Fitting a nanobody to a fungal dynein light chain

How does a binder grip a surface where greasy side chains sit right beside charged ones? That is the problem posed by this site on the dynein light chain of Wallemia mellicola, where a lysine-bearing loop, a strand and a helix meet. Every structure and outcome here is computed, and nothing has been measured.

Target: MTGNSADDKPKIPKAVIKNVDMSQELQQSAIDITSNALEKYTVEKDIASFIKKEFDRVHGATWHVVVGKSFGSFVTHETNHFIYFYMGTSMAFLIFKSG

Starting nanobody: EVQLVESGGGLVQAGDSLRLSCTASGRTFSNNAFAWFRQAPGKEREFVSVIRWSSGSTDYADSVRGRFSISADSAKNTVYLQMNSLKPEDTAVYYCAVVRMRGGYIVIYPGGPYHWGQGTQVTVSS

A model of the two together, with the target as the first chain:
């Protein structure tokens, strides 16, 4: 349909894991839950909320989620419960467990 | 398990073309992608190109876009990388890898454990 929002040569979207201390199973869950959130929501706060709630539900509390194009972060997290990744070209996701 | 064998590398002149092949043996992959990576001396392994098995969709690193073309022959479990207009900067060991698709995304792990082939050397002299 749309011509202007579609590239003439469509790219396969990539999930680029930048920094991780997390099991492969949990990393896969992070990508799956985040992709679902992106299908449902466009506002960064709503995306973060969905991901946080799903992580708490599926993997047990307590998770924290940050979503945005550009941010610095420095957090203390539980061992094996931290992932920082990009989805698509410009959106970054930080998911970690603390508390 | 899957085994990946790259071939087709060699020594060529700037401006030449080469075609790399990657043959997968073992199980078939209905919802995976195949990617080429390369590693130049003193550099980290970098993404070059990917083809999604199910759709035939492709993507390329900006540095090779328009010069390289990835394709697949699913009957032979083989992925090809046609490299045209080669430059000295393309000199590297080229690796084929199976990459996972999740939620419609190719997942790139930092230095992660892909199923790599042995690699094939491409050297482009000026």
């Amino acid at each position: 349909m749309t011509g202007n929002s579609a590239d003439d040569k469509p790219k396969i979207p990539k999930a680029v894991i930048k920094n991780v201390d997390m099991s492969q199973e949990l990393q896969q869950s992070a990508i799956d839950i985040t992709s679902n959130a992106l299908e449902k929501y466009t506002v960064e706060k709503d995306i973060a909320s969905f991901i946080k709630k799903e992580f708490d539900r599926v993997h047990g509390a307590t998770w924290h989620v940050v979503v945005g194009k550009s941010f610095g972060s420095f957090v203390t997290h539980e061992t094996n419960h931290f992932i920082y990744f990009y989805m698509g070209t410009s959106m970054a996701f930080l998911i970690f467990k603390s508390g | 398990e899957v085994q990946l064998v790259e071939s087709g590398g060699g020594l060529v002149q700037a401006g030449d073309s080469l075609r790399l092949s990657c043959t997968a043996s073992g199980r078939t992959f209905s919802n995976n992608a195949f990617a080429w990576f390369r590693q130049a001396p003193g550099k980290e392994r970098e993404f070059v190109s990917v083809i999604r098995w199910s759709s035939g969709s492709t993507d390329y690193a900006d540095s090779v876009r328009g010069r390289f073309s990835i394709s697949a022959d699913s009957a032979k479990n083989t992925v090809y990388l046609q490299m045209n207009s080669l430059k000295p900067e393309d000199t590297a060991v080229y690796y084929c890898a199976v990459v996972r698709m999740r939620g419609g995304y190719i997942v790139i792990y930092p230095g992660g454990p892909y199923h790599w082939g042995q690699g094939t050397q491409v050297t482009v002299s000026s």

Numbering runs sequentially along each chain, with no antibody scheme. Replacements are always in the binder, and each mutant is compared with the parent sequence, the best design up to that point.

1. Q: G103, in CDR3, grazes the target's D32 and S35. Is G103D good or bad for predicted binding?

A: Very bad. The complex no longer settles into a reliable pose, probably because the new carboxylate is repelled by D32.

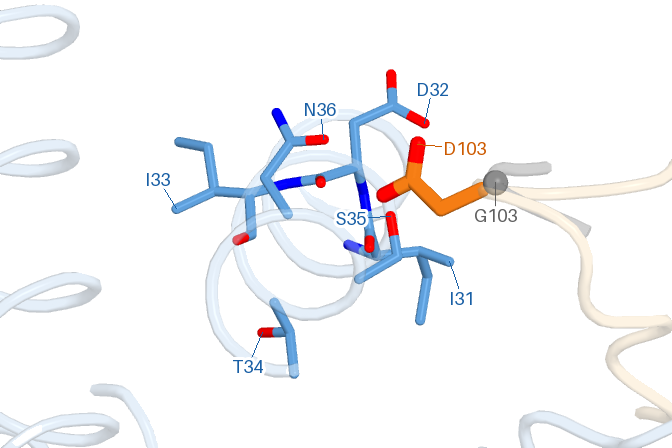
G103D overlaid on the parent's pose near target D32 and S35, with the old side chain gray, the new one orange and the target blue. These views use one predicted model apiece and draw its polar contacts as dashes; the description keeps to bonds found in a majority of the models.

2. Q: T58, in CDR2, brushes target residues 10 to 12, and G104 brushes P13. Would you expect T58D with G104L to help?

A: No, predicted engagement seems unaffected. D58 forms a salt bridge with target K9, perhaps too exposed to matter, and L104 makes only glancing contact. Neither is kept.

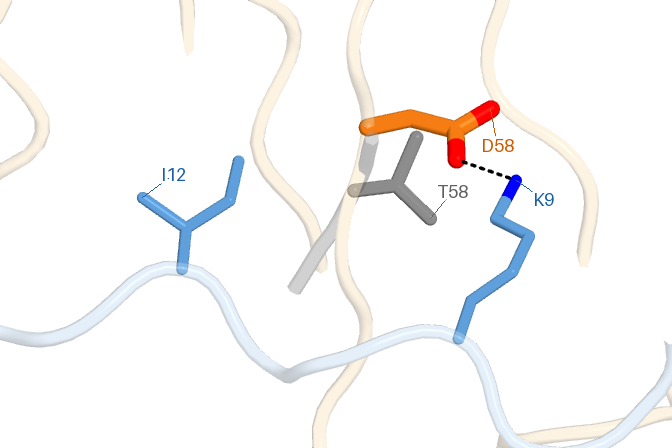
T58D with target K9 and I12.

3. Q: S57 rests on target I12 and Y109 on I17, while I108 makes backbone hydrogen bonds with A15 and I17. Should the combination S57D, I108P and Y109I be avoided?

A: Yes, predicted binding drops sharply, leaving no credible pose. Proline has no backbone NH for strand pairing, making I108P the likeliest culprit, though it is not tested alone.

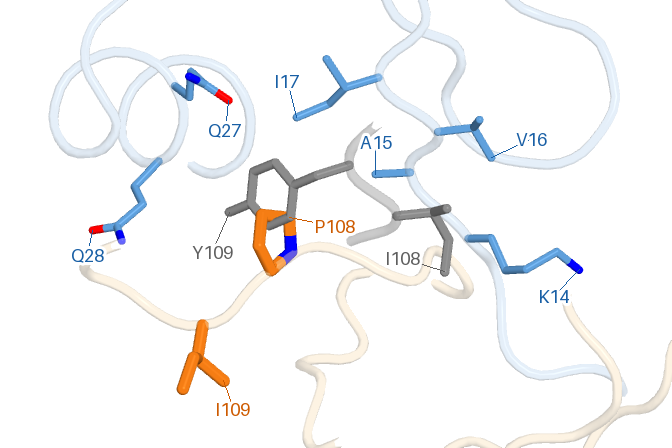
I108P and Y109I overlaid on the parent's pose near target A15, V16 and I17.

4. Q: Y105 lies against the target's P13, K14, S35 and M87, V107 against I31, and T58 at the rim. Might a mutant with T58P, Y105Q and V107Q bind more poorly?

A: Yes, far poorer binding is expected, and its position becomes uncertain. Two polar amides probably suit this largely hydrophobic patch badly.

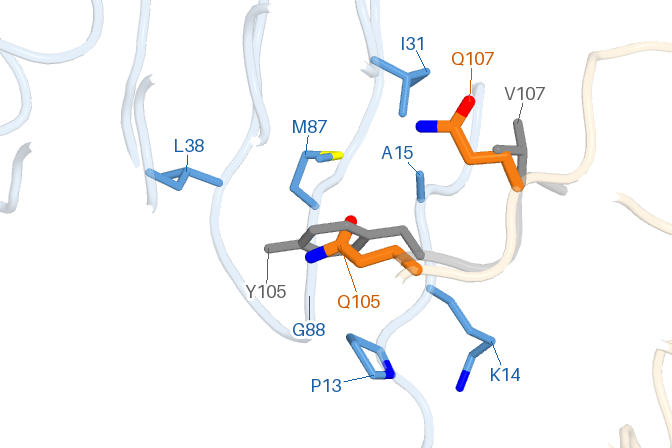
Y105Q and V107Q overlaid on the parent's pose near target P13, I31 and M87.

5. Q: R102 touches target Q28 and I31 and pairs with D32. I106 covers I12 and bonds to the backbone of P13 and A15. Does the binder do better with R102Y and I106F?

A: Yes, it is predicted to bind better, and both are carried forward. Y102 gives up the salt bridge but hydrogen-bonds to Q24 and lies along Q27, Q28 and I31. F106 keeps the backbone bonds and reaches K14, while G103 and Y109 gain hydrogen bonds to the helix. The broader fit may outweigh the lost charge pair.

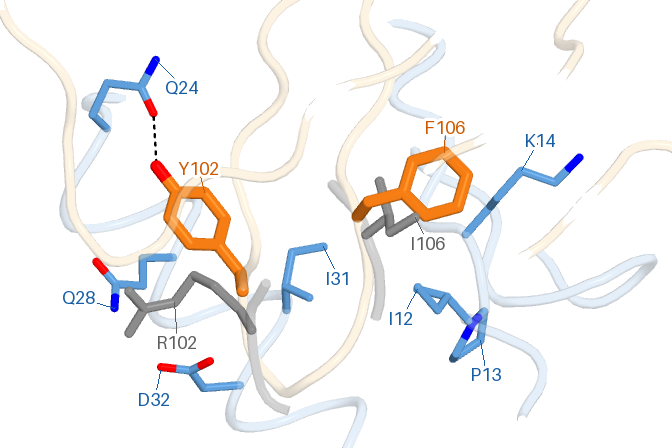
I106F and R102Y with target I12, K14, Q24, I31 and D32.

6. Q: R52 skims target I12, G103 bonds through its backbone to D32 and S35, and F106 covers I12 and K14. Is predicted binding up, down or flat after R52I, G103S and F106V?

A: Up, and all three enter the parent sequence. I52 settles against I12, S103 hydrogen-bonds to D32, and V106 retains I12 and the backbone bonds. Binder D59 also regains its salt bridge with K14. A snugger hydrophobic cover for I12 plausibly contributes.

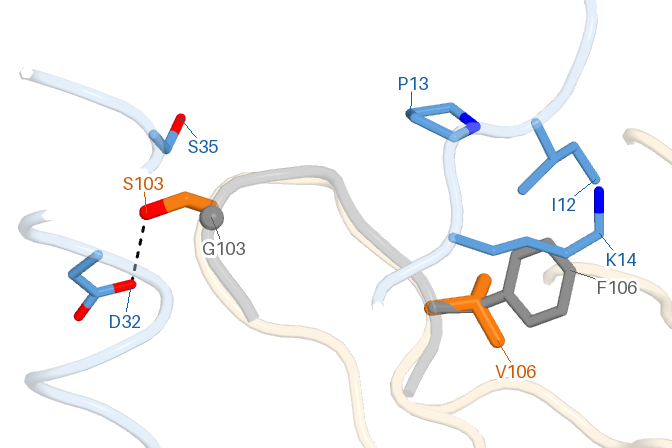
F106V and G103S with target I12, P13, D32 and S35.

7. Q: Y105 now spans the target's P13 to A15, I31, S35 and M87. Y109 contacts I17 and Q27, and T58 grazes I12. Good or bad for binding: T58V, Y105M and Y109A?

A: Very bad, by prediction. M105 loses I31 and S35, A109 loses Q27, and V58 adds nothing. Methionine may be unable to bridge from loop to helix as the ring does.

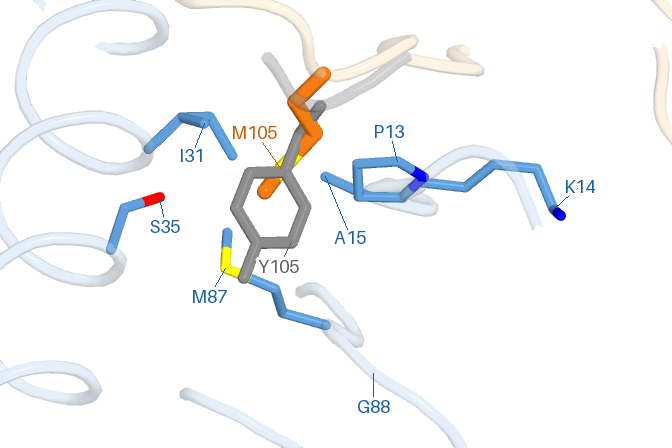
Y105M with target P13, I31, S35 and M87.

8. Q: S57 sits against target I12. Would you expect S57T to help engagement?

A: No, modelled binding is about the same. Threonine touches the same residue, so its extra methyl appears to add little. Serine stays.

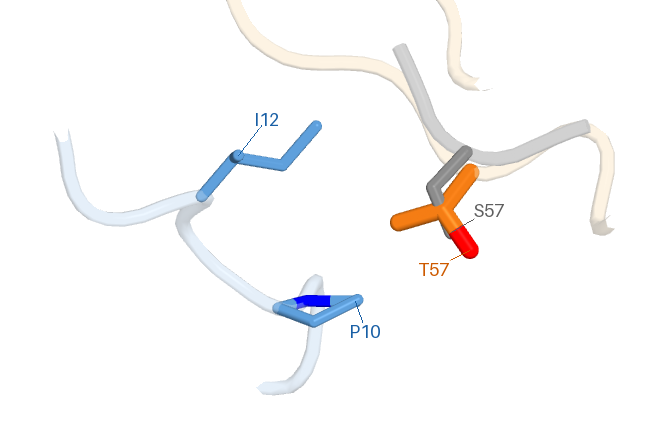
S57T with target P10 and I12.

9. Q: S103 hydrogen-bonds to target D32, Y109 contacts I17 and Q27, and P110 touches V16. Should S103K with Y109L and P110L be avoided?

A: Not necessarily; the prediction is neutral. K103 forms a salt bridge with D32, and L110 adds a backbone bond to I17, but the hydrogen bonds from 109 to Q27 and from 102 to Q24 vanish. Gains and losses may cancel, and the parent sequence stands.

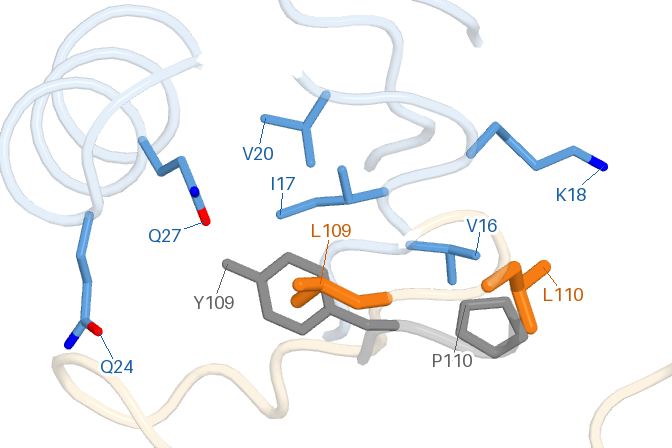
Y109L and P110L with target V16, I17, K18 and Q27.

10. Q: D59, in CDR2, touches target I12 and pairs with K14. Might the D59F mutant bind more poorly?

A: Yes, much poorer binding is expected, with no dependable pose. Phenylalanine removes the counter-charge for K14 and adds bulk, and either could be responsible.

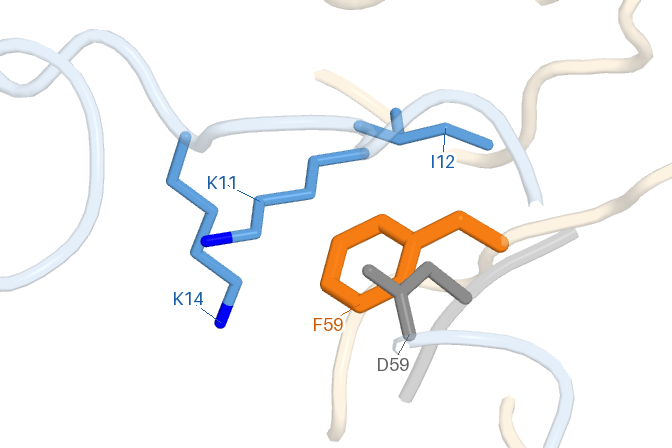
D59F with target K11, I12 and K14.

11. Q: V107 leans on target I17. Does the binder bind better with V107F?

A: No, it is predicted to be far worse, and no convincing complex forms. Both residues are hydrophobic, so the ring is probably too large for the space between strand and helix.

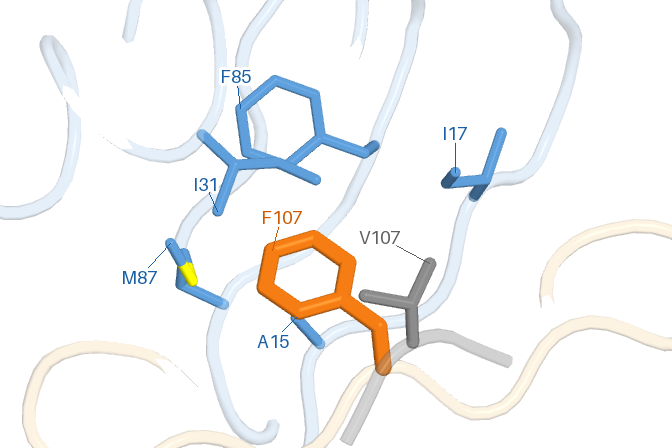
V107F with target A15, I17, I31 and F85.

12. Q: I52 and S57 both contact target I12, and G104 grazes P13. Up, down or flat after I52R, S57N and G104P?

A: Predicted binding is far down, without a trustworthy pose. The starting design accommodates arginine at 52, so suspicion leans toward proline distorting CDR3 or asparagine crowding I12.

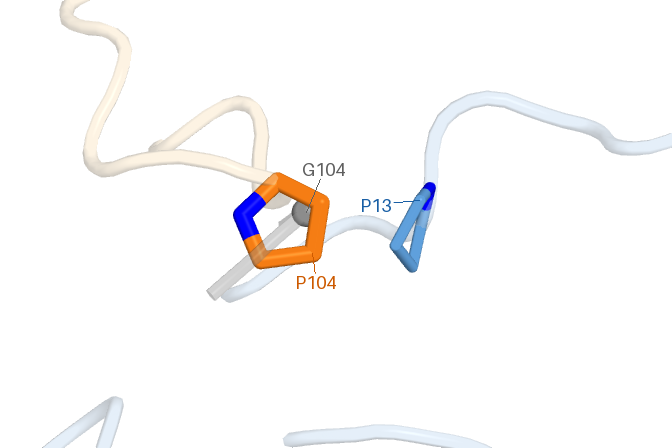
G104P with target P13.

13. Q: I52 covers target I12, and S103 hydrogen-bonds to D32. Good or bad for binding: I52T with S103R?

A: Bad, in the model. T52 still touches I12 and R103 forms a salt bridge with D32, but binder Y102 loses its bond to Q24. Threonine may offer too little hydrophobic surface, and again a positive charge at 103 comes with no net gain.

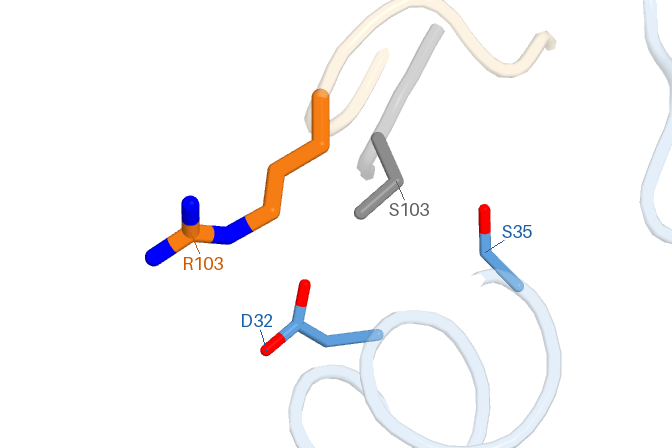
S103R with target D32 and S35.

14. Q: Y109 lies on target I17 and hydrogen-bonds to Q27. Would you expect Y109D to help?

A: Yes, it should help, and D109 joins the parent sequence. Aspartate keeps only the I17 contact, while binder V107 picks up I31 and P110 leaves V16. These shifts do not clearly explain the gain, but the ring at 109 appears dispensable.

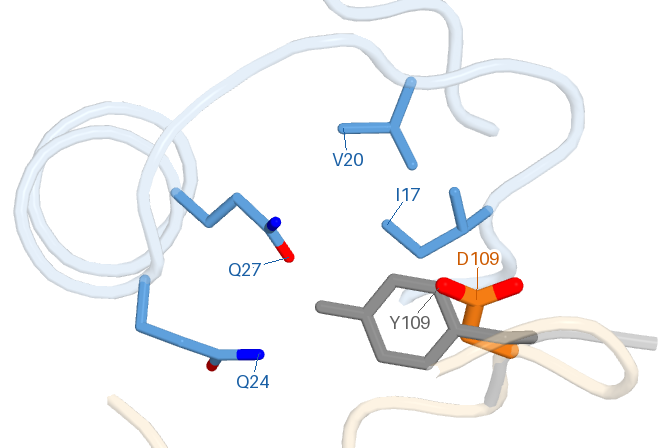
Y109D with target I17, Q24 and Q27.

15. Q: R100 skims target Q24, and Y105 contacts P13, K14, S35 and M87. Should R100Y with Y105T be avoided?

A: Yes, predicted binding falls steeply. Y100 packs against Q24, and T105 keeps several neighbours and gains A15 and I31, but loses S35. Binder D59 also loses its hydrogen bond to the I12 backbone. Threonine may underfill the tyrosine's space.

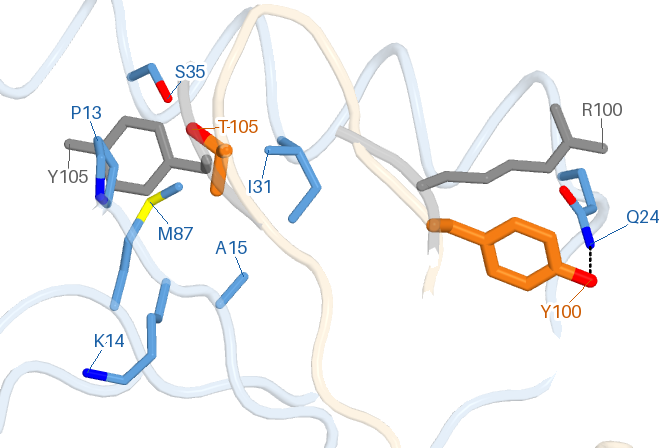
Y105T and R100Y with target P13, Q24, S35 and M87.

16. Q: T58 brushes the target's P10 and I12, while R100 and P113 brush Q24. Might a mutant with T58Y, R100L and P113Y bind more poorly?

A: Yes, poorer binding is expected. Y58 reaches K9 and L100 meets Q24, while Y113 finds no steady partner. D59 again loses its bond to the I12 backbone, which may matter more than added contact at the rim.

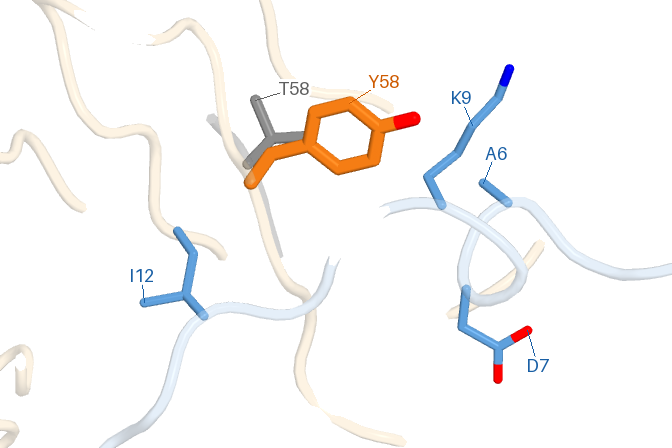
T58Y with target K9 and I12.

17. Q: A33 in CDR1 and W53 in CDR2 have no lasting target contact, and P113 only grazes Q24. Does the binder do better with A33P, W53V and P113N?

A: Yes, better binding is predicted, and all three are kept. None touches the target steadily, so contacts do not explain the result. An effect on loop shape is possible.

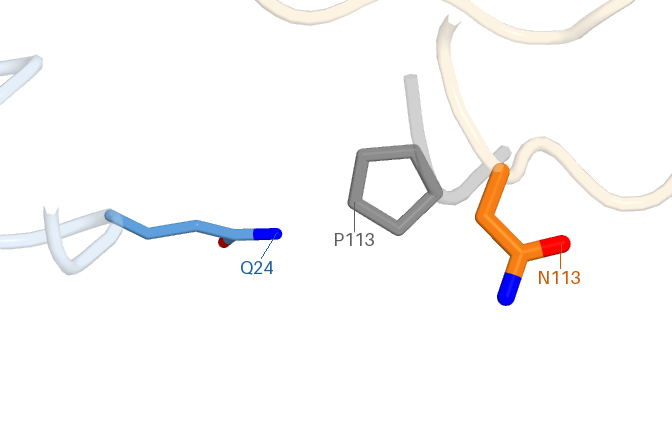
P113N with target Q24.

18. Q: T58 skims target I12, Y105 spans P13, K14, I31, S35 and M87, and V106 covers I12 while pairing with the target's backbone. Up, down or flat after T58E, Y105D and V106F?

A: Far down in the prediction, with no well-defined pose. Phenylalanine at 106 is tolerated in mutant 5, so a charge placed in the hydrophobic site at 105 is the stronger suspect.

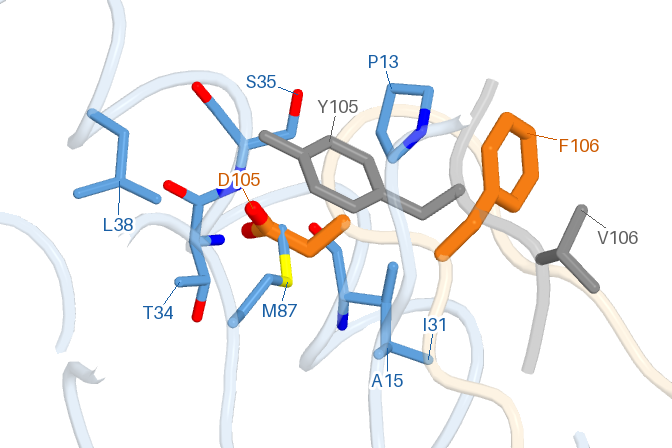
Y105D and V106F overlaid on the parent's pose near target P13, I31 and M87.

The best design is mutant 17, which carries A33P, R52I, W53V, R102Y, G103S, I106V, Y109D and P113N. It has a confidently modelled interface and is predicted to bind far better than the starting nanobody.

Final sequence: EVQLVESGGGLVQAGDSLRLSCTASGRTFSNNPFAWFRQAPGKEREFVSVIIVSSGSTDYADSVRGRFSISADSAKNTVYLQMNSLKPEDTAVYYCAVVRMYSGYVVIDPGGNYHWGQGTQVTVSS

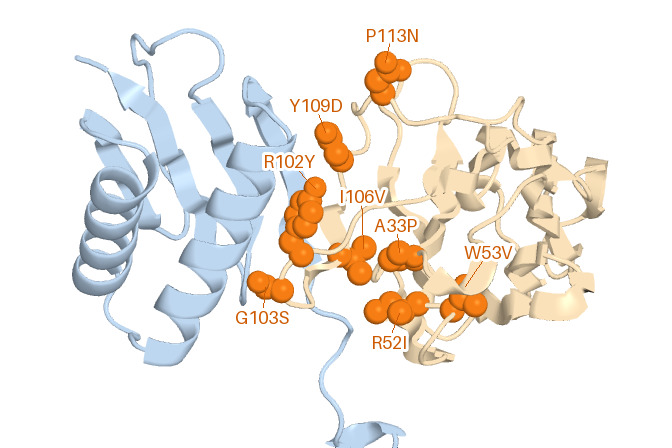
The final complex, with the target pale blue, the binder pale orange and side chains that differ from the start as orange spheres.

What does this target want? The predictions favor a CDR3 whose backbone at 106 and 108 pairs with target P13, A15 and I17. They favor a compact hydrophobic residue at 107 and tyrosine at 105, between P13, M87 and the helix. Every mutant lacking that tyrosine fares much worse, although each carries other replacements too.

Around this core, the favored design covers target I12 with aliphatic side chains at 52 and 106 and a small residue at 57, and meets K14 with aspartate at 59. Along the helix it uses tyrosine at 102 and serine at 103, and aspartate outperforms tyrosine at 109.

The predictions argue against an acid at 103, phenylalanine at 59 or 107 and, less directly, proline at 104 or 108. Extra salt bridges to target K9 or D32 bring no evident benefit.